# A nanobody against a HEAT repeat domain-containing protein

The surface covered by this nanobody lay across helices and loops of a HEAT repeat domain-containing protein from Spiralia. It mixed nonpolar proline rings with acidic and basic side chains. None of the binders was made or tested, and all structures and outcomes were computed.

Target sequence: MKLKRAQRREPSPENVRPSELPVRQALSLASQTEDIEVVLDLTRHPSPEVRQRALREMCPCRVKTDLSAFWQRVLEMKDDPEARVRQQVAHTLCDGAPNHMEHEVVEVLREFNRDADATVRRMVHKALVSYDRTGRWNVL

Starting nanobody: EVQLVESGGGLVQPGRSLTLSCAASGFEFDIGYPGWYRQAPGKQRELVAAISGGRSYSADSVKGRFTISRDNAKNSIYLQMNSLRPEDTALYYCAAVDSDDEDVYWGQGTQVTVSS

Co-folded model of the target and the binder:
């Protein structure tokens, strides 16, 4: 009787969380899932393409679950090292963030106005001008 | 076969420092989107620090204390961990996406325990 359990040094694909899937499988899952917990896990994936896709594919149209965790996760992602993800964060906040989160959203947009990435700066500048004039930031 | 190997973990007292290292093995493996992750008992694995294009990210809980760096010549990434606290106790992993095949590769982890 040997302890041959040393064969389990690396996780198999069938037993991994969504954030641990190969990129191709994670992208497919991001496009198909209706499960918010799967979306949240995909936003923690090492690939910026997967993180961006998870946010982009999240449709608020039929989600019956509590979305507060989703919006808190989006705010946390403001510091993502990849500009493509921060561009998606800005778009997602401006597209659907709830009104009760106005303070947090506007603060993130003001931080993005100083972002190193010019596309991020351009996107949020337009939203902030609109907000200062009309009180609405959802102009992207 | 591609492997990421972490080292540098251990038992340390609060307030001390550790440096974690992650080396990629495999002659054609090129580290893409490297990051350090940690998983404490009973919690989800979380991103601790990542580096891309000269910009680095650190989680709010470690900001100002942990610094990620990368050495492309050695195909390695590092995590400098200063002012360690008991809540930093976790299994620490490095992960990266291979530039050529776009697969995610995870290391097996190195344990960091901060206790007096």
């Amino acid at each position: 009787m040997k302890l041959k359990r040393a064969q389990r040094r690396e996780p198999s694909p069938e037993n991994v969380r969504p954030s641990e899937l190969p990129v191709r499988q994670a992208l497919s899952l991001a496009s198909q899932t209706e499960d918010i917990e799967v979306v949240l896990d995909l936003t923690r994936h090492p690939s910026p393409e997967v993180r961006q896709r998870a946010l982009r594919e999240m449709c608020p149209c039929r989600v019956k679950t509590d979305l507060s965790a989703f919006w808190q996760r989006v705010l946390e992602m403001k510091d993502d090292p990849e500009a493509r993800v921060r561009q998606q964060v800005a778009h997602t906040l401006c597209d659907g963030a709830p009104n009760h989160m106005e303070h947090e959203v506007v603060e993130v947009l003001r931080e993005f106005n100083r972002d190193a990435d010019a596309t991020v700066r351009r996107m949020v500048h337009k939203a902030l001008v609109s907000y200062d004039r009309t009180g609405r930031w959802n102009v992207l | 076969e591609v492997q990421l190997v972490e080292s540098g973990g251990g038992l340390v007292q609060p307030g001390r420092s550790l440096t974690l290292s992650c080396a990629a093995s495999g002659f054609e493996f090129d580290i893409g989107y490297p990051g350090w992750y940690r998983q404490a008992p009973g919690k989800q694995r979380e991103l601790v620090a990542a580096i891309s294009g000269g910009r680095s990210y650190s989680a709010d809980s470690v900001k100002g204390r942990f610094t990620i760096s990368r050495d492309n010549a050695k195909n390695s990434i590092y995590l400098q961990m200063n002012s360690l606290r008991p809540e930093d106790t976790a299994l620490y992993y490095c992960a990266a996406v291979d530039s050529d095949d776009e697969d995610v590769y995870w290391g097996q982890g190195t344990q960091v325990t901060v206790s007096s």

Residues are numbered sequentially along each chain, not by an antibody scheme. At the start, the binder's three variable loops (CDR1 to CDR3) and part of its framework covered the target around Pro46 and Pro81. Each variant was built on the working design, the best so far, and compared with it.

## Arginine 55 to leucine and valine 104 to tyrosine

Compared with the starting design, the binder carrying both mutations showed a loss of predicted affinity. In CDR2, Arg55 had rested against target Pro81 and Arg86 and formed a salt bridge with Asp115, while Val104 in CDR3 had touched target Pro46. The variant could not be placed reliably, and either the lost charge or the added bulk may have been responsible.

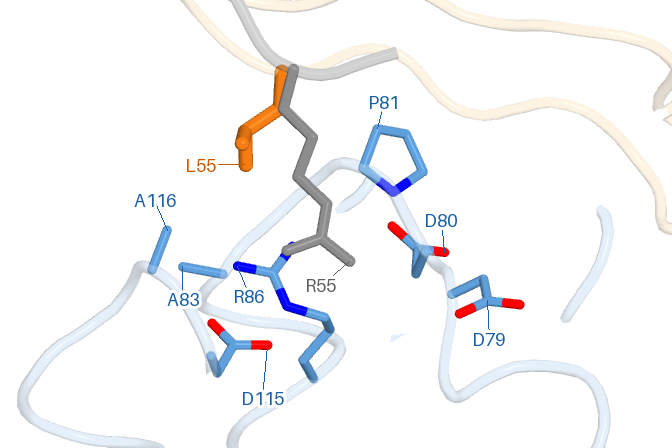
Arginine 55 to leucine is overlaid on the earlier pose, with the old side chain gray, the new one orange and target residues, including Pro81, Arg86 and Asp115, blue. Dashes in these pictures mark polar contacts in a single prediction; only those that persist from model to model count as bonds in the text.

## Tyrosine 33 to lysine

With this CDR1 mutation, binding was expected to be poorer. Tyr33 had lain against target Pro48 and Glu82. Lysine might in principle pair with the glutamate, but no convincing complex emerged, suggesting that a flexible cation was a poor substitute for the ring.

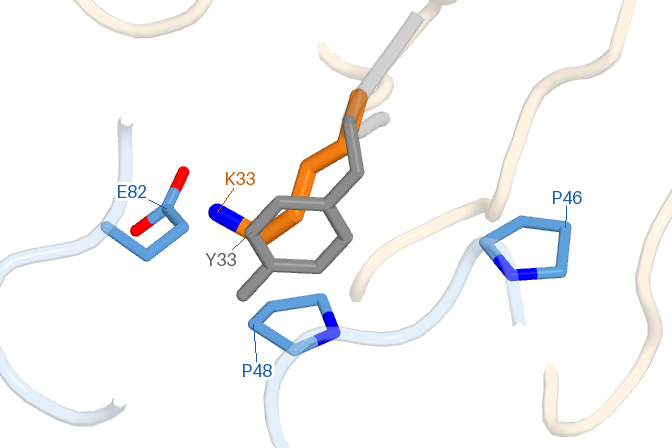
Tyrosine 33 to lysine is shown with target Pro46, Pro48 and Glu82.

## Serine 52 to lysine and tyrosine 57 to threonine

Predicted affinity for this CDR2 variant went down. Ser52 had fitted against target Pro81 and Glu82, hydrogen bonding to the latter, and Tyr57 had covered target Asp79 and Pro81. The new binding geometry was uncertain. Crowding by lysine and loss of aromatic surface were both plausible causes.

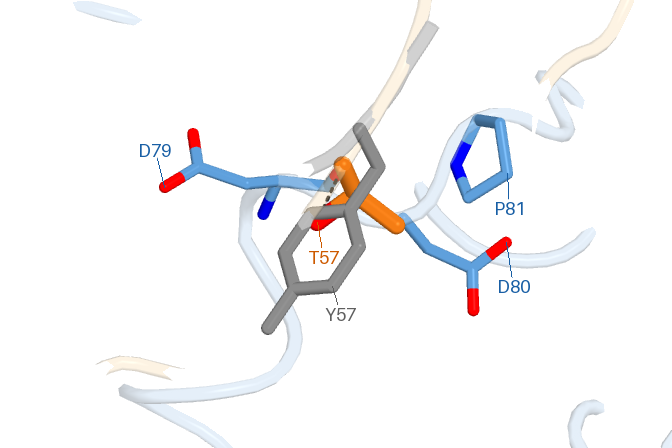
Tyrosine 57 to threonine is shown with target Asp79, Asp80 and Pro81.

## Proline 34 to methionine and aspartate 101 to glycine

The prediction for this pair was a gain in binding. Neither Pro34 in CDR1 nor Asp101 in CDR3 had made a lasting target contact. Met34 made none either, but Gly101 formed a backbone hydrogen bond to target Ser47. The binder shifted, so that its Tyr33 left target Pro48 and Glu82 for Pro46 and Pro81, and its Glu102 left target Val23.

Glycine may have let CDR3 approach more closely, and methionine may have reshaped CDR1, but neither effect was isolated. Both mutations entered the working design.

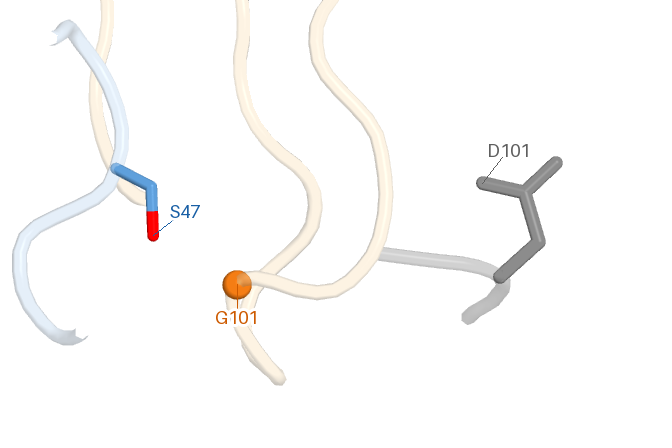
Aspartate 101 to glycine is shown near target Ser47, with the old binder overlaid on the new pose.

## Arginine 55 to glutamine

According to the model, this mutation probably lowered affinity greatly. The binder's arginine had touched target Pro81 and Arg86 and paired with Asp115, whereas the glutamine variant had no well-defined placement. A shorter, neutral side chain would relieve repulsion from Arg86, so the salt bridge and the arginine's reach apparently outweighed that penalty.

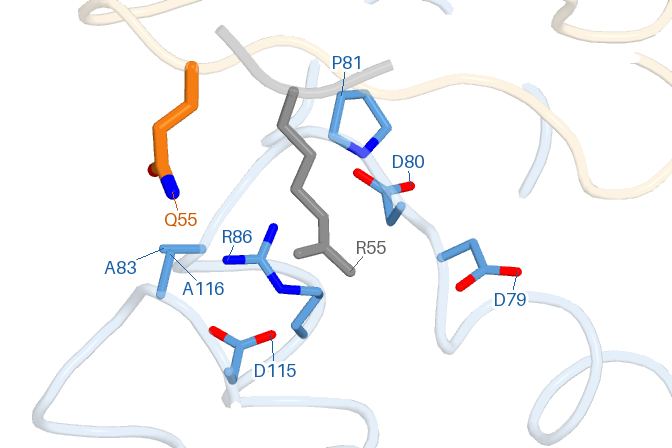
Arginine 55 to glutamine is shown with target residues including Pro81, Arg86 and Asp115.

## Isoleucine 51 to leucine

This CDR2 mutation made the nanobody bind worse in the prediction. Neither side chain touched the target consistently, so the contacts did not explain the loss. Altered branching may have disturbed the support for neighboring Ser52.

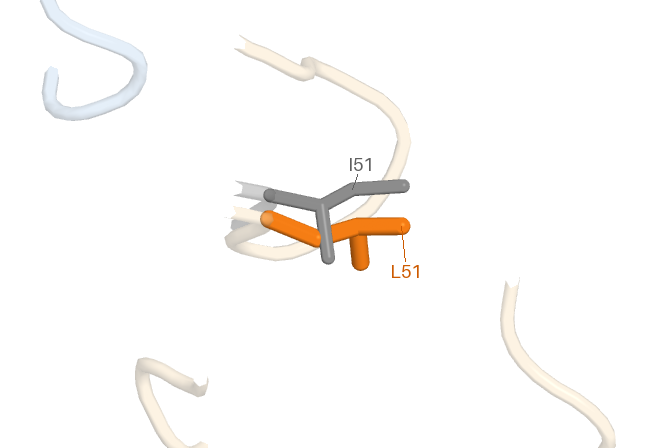
Isoleucine 51 to leucine is shown with no target residue near enough to draw.

## Valine 97 to isoleucine and glycine 101 to proline

Relative to the working design, this CDR3 variant showed a large loss of predicted affinity. Val97 had sat against target Pro46 and Ser47, and Gly101 had hydrogen bonded to Ser47. No dependable arrangement replaced these contacts. Proline restricts the backbone and lacks an amide hydrogen, while isoleucine adds bulk, so either could have spoiled a close fit.

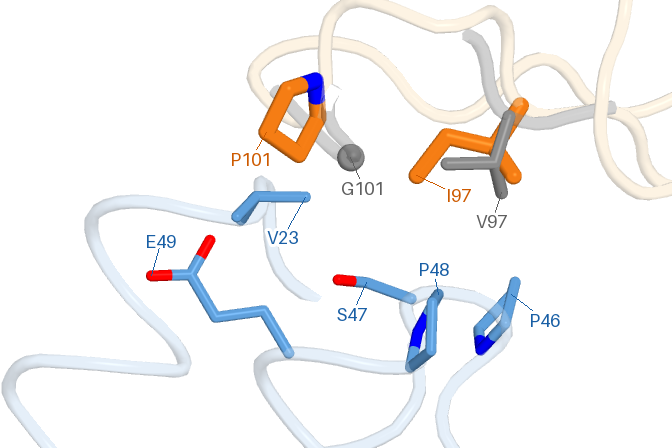
Valine 97 to isoleucine and glycine 101 to proline are shown with target residues including Pro46 and Ser47.

## Aspartate 103 to glutamate

With this CDR3 side chain lengthened, binding was expected to be better. In the working design, Asp103 had formed a salt bridge with target Arg8, whereas Glu103 only grazed target Val23. The bridge from framework Lys63 to target Asp79 also disappeared. These contacts did not account for the gain, although exposed salt bridges often contribute little because water competes for both partners. The mutation was kept.

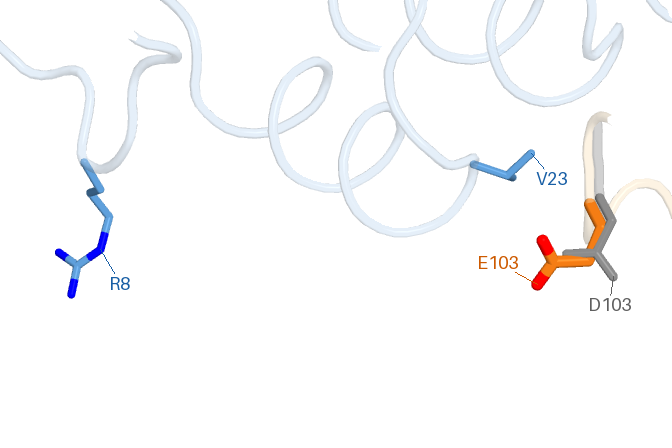
Aspartate 103 to glutamate is shown with target Arg8 and Val23.

## Serine 52 to glutamate

Predicted affinity for this variant fell sharply. The binder's small serine had nestled against target Pro81 and hydrogen bonded to Glu82. The glutamate variant could not be positioned with confidence, plausibly because it brought a larger, negative group up to the target's own carboxylate.

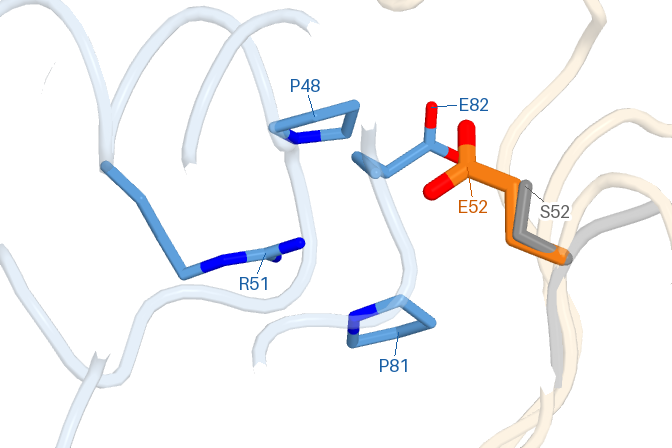
Serine 52 to glutamate is overlaid on the earlier pose beside target Pro48, Arg51, Pro81 and Glu82.

## Tyrosine 33 to tryptophan

The computed result for this mutation was a large loss of binding. Tyr33 had spanned target Pro46 and Pro81, while Trp33 kept Pro46 but exchanged Pro81 for Arg51. In the framework, Tyr37 gained a hydrogen bond to the backbone of target Arg44, Arg45 settled against target Glu20, and Lys63 again paired with target Asp79. These additions evidently did not compensate, perhaps because the larger ring fitted poorly between the prolines.

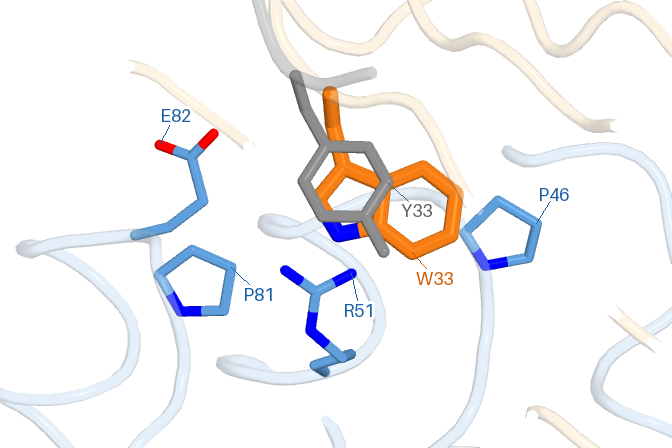
Tyrosine 33 to tryptophan is shown with target Pro46, Arg51, Pro81 and Glu82.

## Glycine 101 to serine

In the model, this mutation probably reduced affinity. By this stage Gly101 only brushed target Val23, Ser47 and Glu49, and serine held no steady contact. The binder moved, and its Val97 lost target Ser47, although its Tyr33, Tyr37 and Arg45 gained contacts with target Arg51, Arg44 and Glu20, respectively. Even a small side chain may have hindered the CDR3 conformation that glycine allowed.

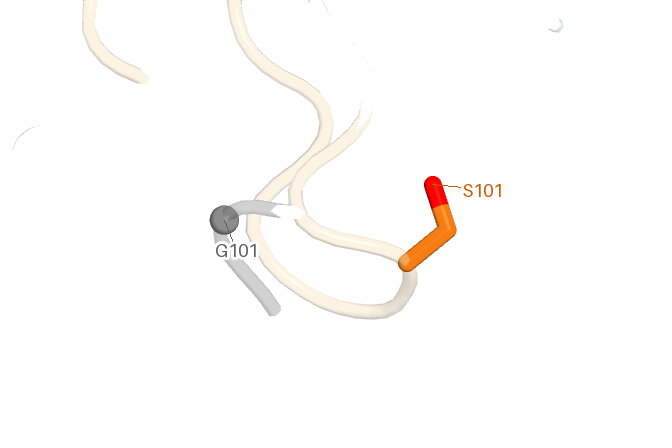
Glycine 101 to serine is shown with the old binder overlaid on the new pose and no target residue in range.

## Tyrosine 33 to aspartate

This mutation was predicted to make the nanobody bind far worse. It removed the ring that had rested on target Pro46 and Pro81, and left the docking uncertain. Aspartate offers prolines little nonpolar surface and may also have been repelled by target Glu82.

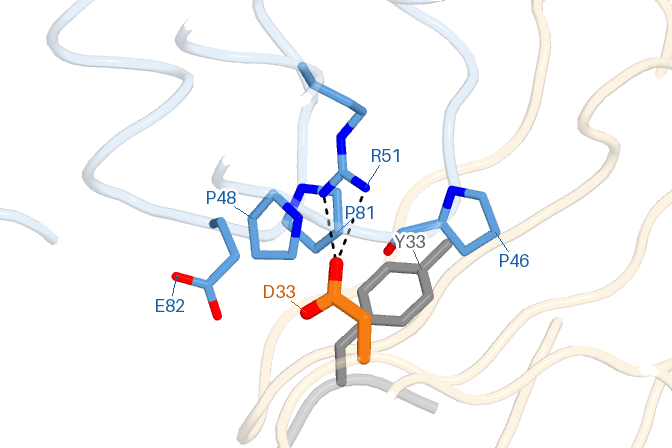
Tyrosine 33 to aspartate is shown with target residues including Pro46, Pro81 and Glu82.

## Tyrosine 33 to tryptophan and serine 52 to glycine

Against the working design, the binder with both mutations showed a large loss of computed affinity. Tyr33 and Ser52 had both met target Pro81, with the serine also bonding to target Glu82, but the variant yielded no trustworthy complex. Tryptophan had already fared badly alone, and any room freed by glycine failed to rescue it. Glycine's own effect remained unknown.

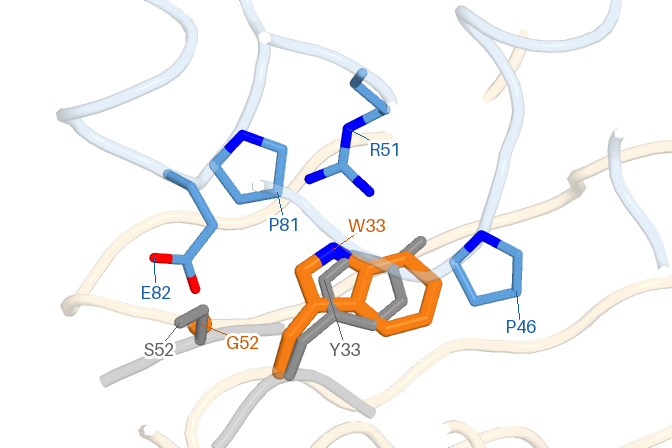
Tyrosine 33 to tryptophan and serine 52 to glycine are shown with target Pro46, Arg51, Pro81 and Glu82.

## Glutamate 28 to isoleucine

With this CDR1 mutation, binding was expected to be far better. Neither residue made a persistent target contact, but backbone hydrogen bonds appeared elsewhere, from binder Arg45 to target Arg17 and from binder Asp100 to target Arg84. The effect was presumably indirect, perhaps through loop shape or reduced negative charge. Ile28 joined the working design.

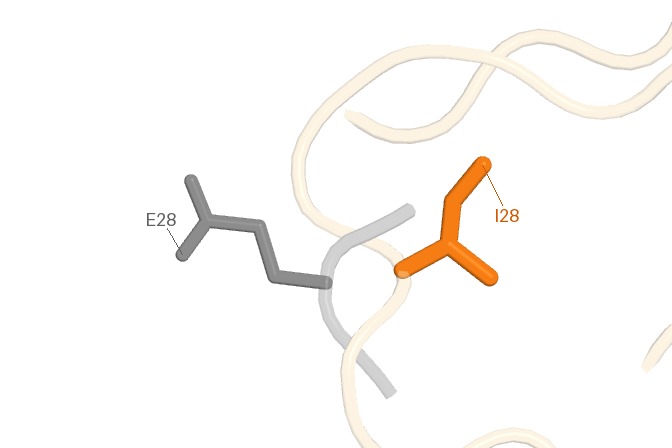
Glutamate 28 to isoleucine is shown with no target residue close enough to appear.

## Aspartate 100 to tryptophan

Predicted affinity for this CDR3 variant dropped steeply. Asp100 had made a backbone hydrogen bond to target Arg84, and with tryptophan the binding mode was unresolved. Such a bond needs no particular side chain, so the bulky ring may have displaced the loop, or the lost charge may have mattered near the arginine.

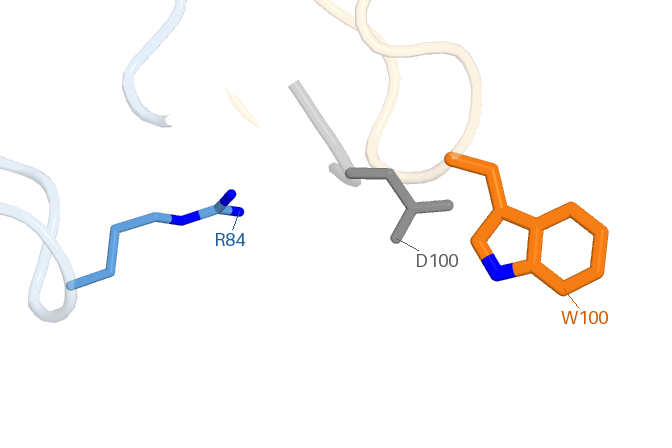
Aspartate 100 to tryptophan is overlaid on the earlier pose beside target Arg84.

## The final design

The best design of the series combined glutamate 28 to isoleucine, proline 34 to methionine, aspartate 101 to glycine and aspartate 103 to glutamate. It was predicted to bind far better than the start, and its interface was modelled with confidence.

Final nanobody: EVQLVESGGGLVQPGRSLTLSCAASGFIFDIGYMGWYRQAPGKQRELVAAISGGRSYSADSVKGRFTISRDNAKNSIYLQMNSLRPEDTALYYCAAVDSDGEEVYWGQGTQVTVSS

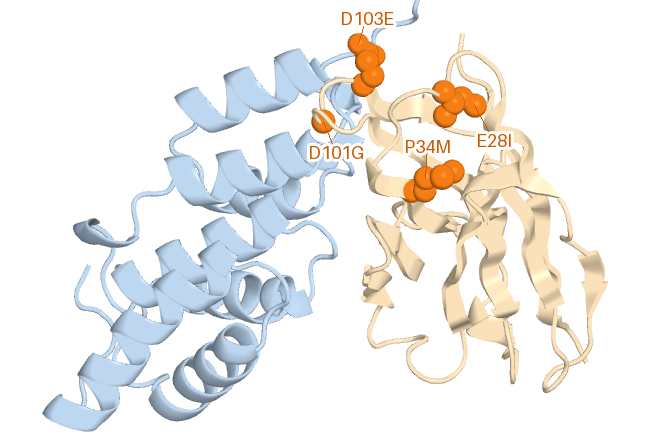
The final complex is shown with the target pale blue, the binder pale orange and side chains that differ from the start as orange spheres.

## What the target wanted from a binder

The predictions favored aromatic and compact nonpolar side chains over the target's loop prolines. Binder Tyr37, Val97, Val104 and Trp106 gathered around target Pro46, while Tyr33 reached Pro46, Pro81 and Glu82 and was preferred to lysine, aspartate and tryptophan. In CDR2, the favored choices were a small hydrogen-bonding serine at 52 for target Glu82 and a long, positive arginine at 55 for target Asp115, with Tyr57 against target Asp79.

Hydrogen bonds completed the modelled interface. Binder Gln44 and Arg45 engaged target Arg17, the backbone of Ser99 and Asp100 met target Arg84, and that of Gly101 met target Ser47. The predictions also favored isoleucine at binder position 28 and glutamate at 103, despite little or no direct contact.

The changes they disfavored in the binder were replacing Tyr33, placing an acid at 52, neutralizing 55, putting a bulky ring at 100, adding a side chain at 101, and even exchanging isoleucine for leucine at 51.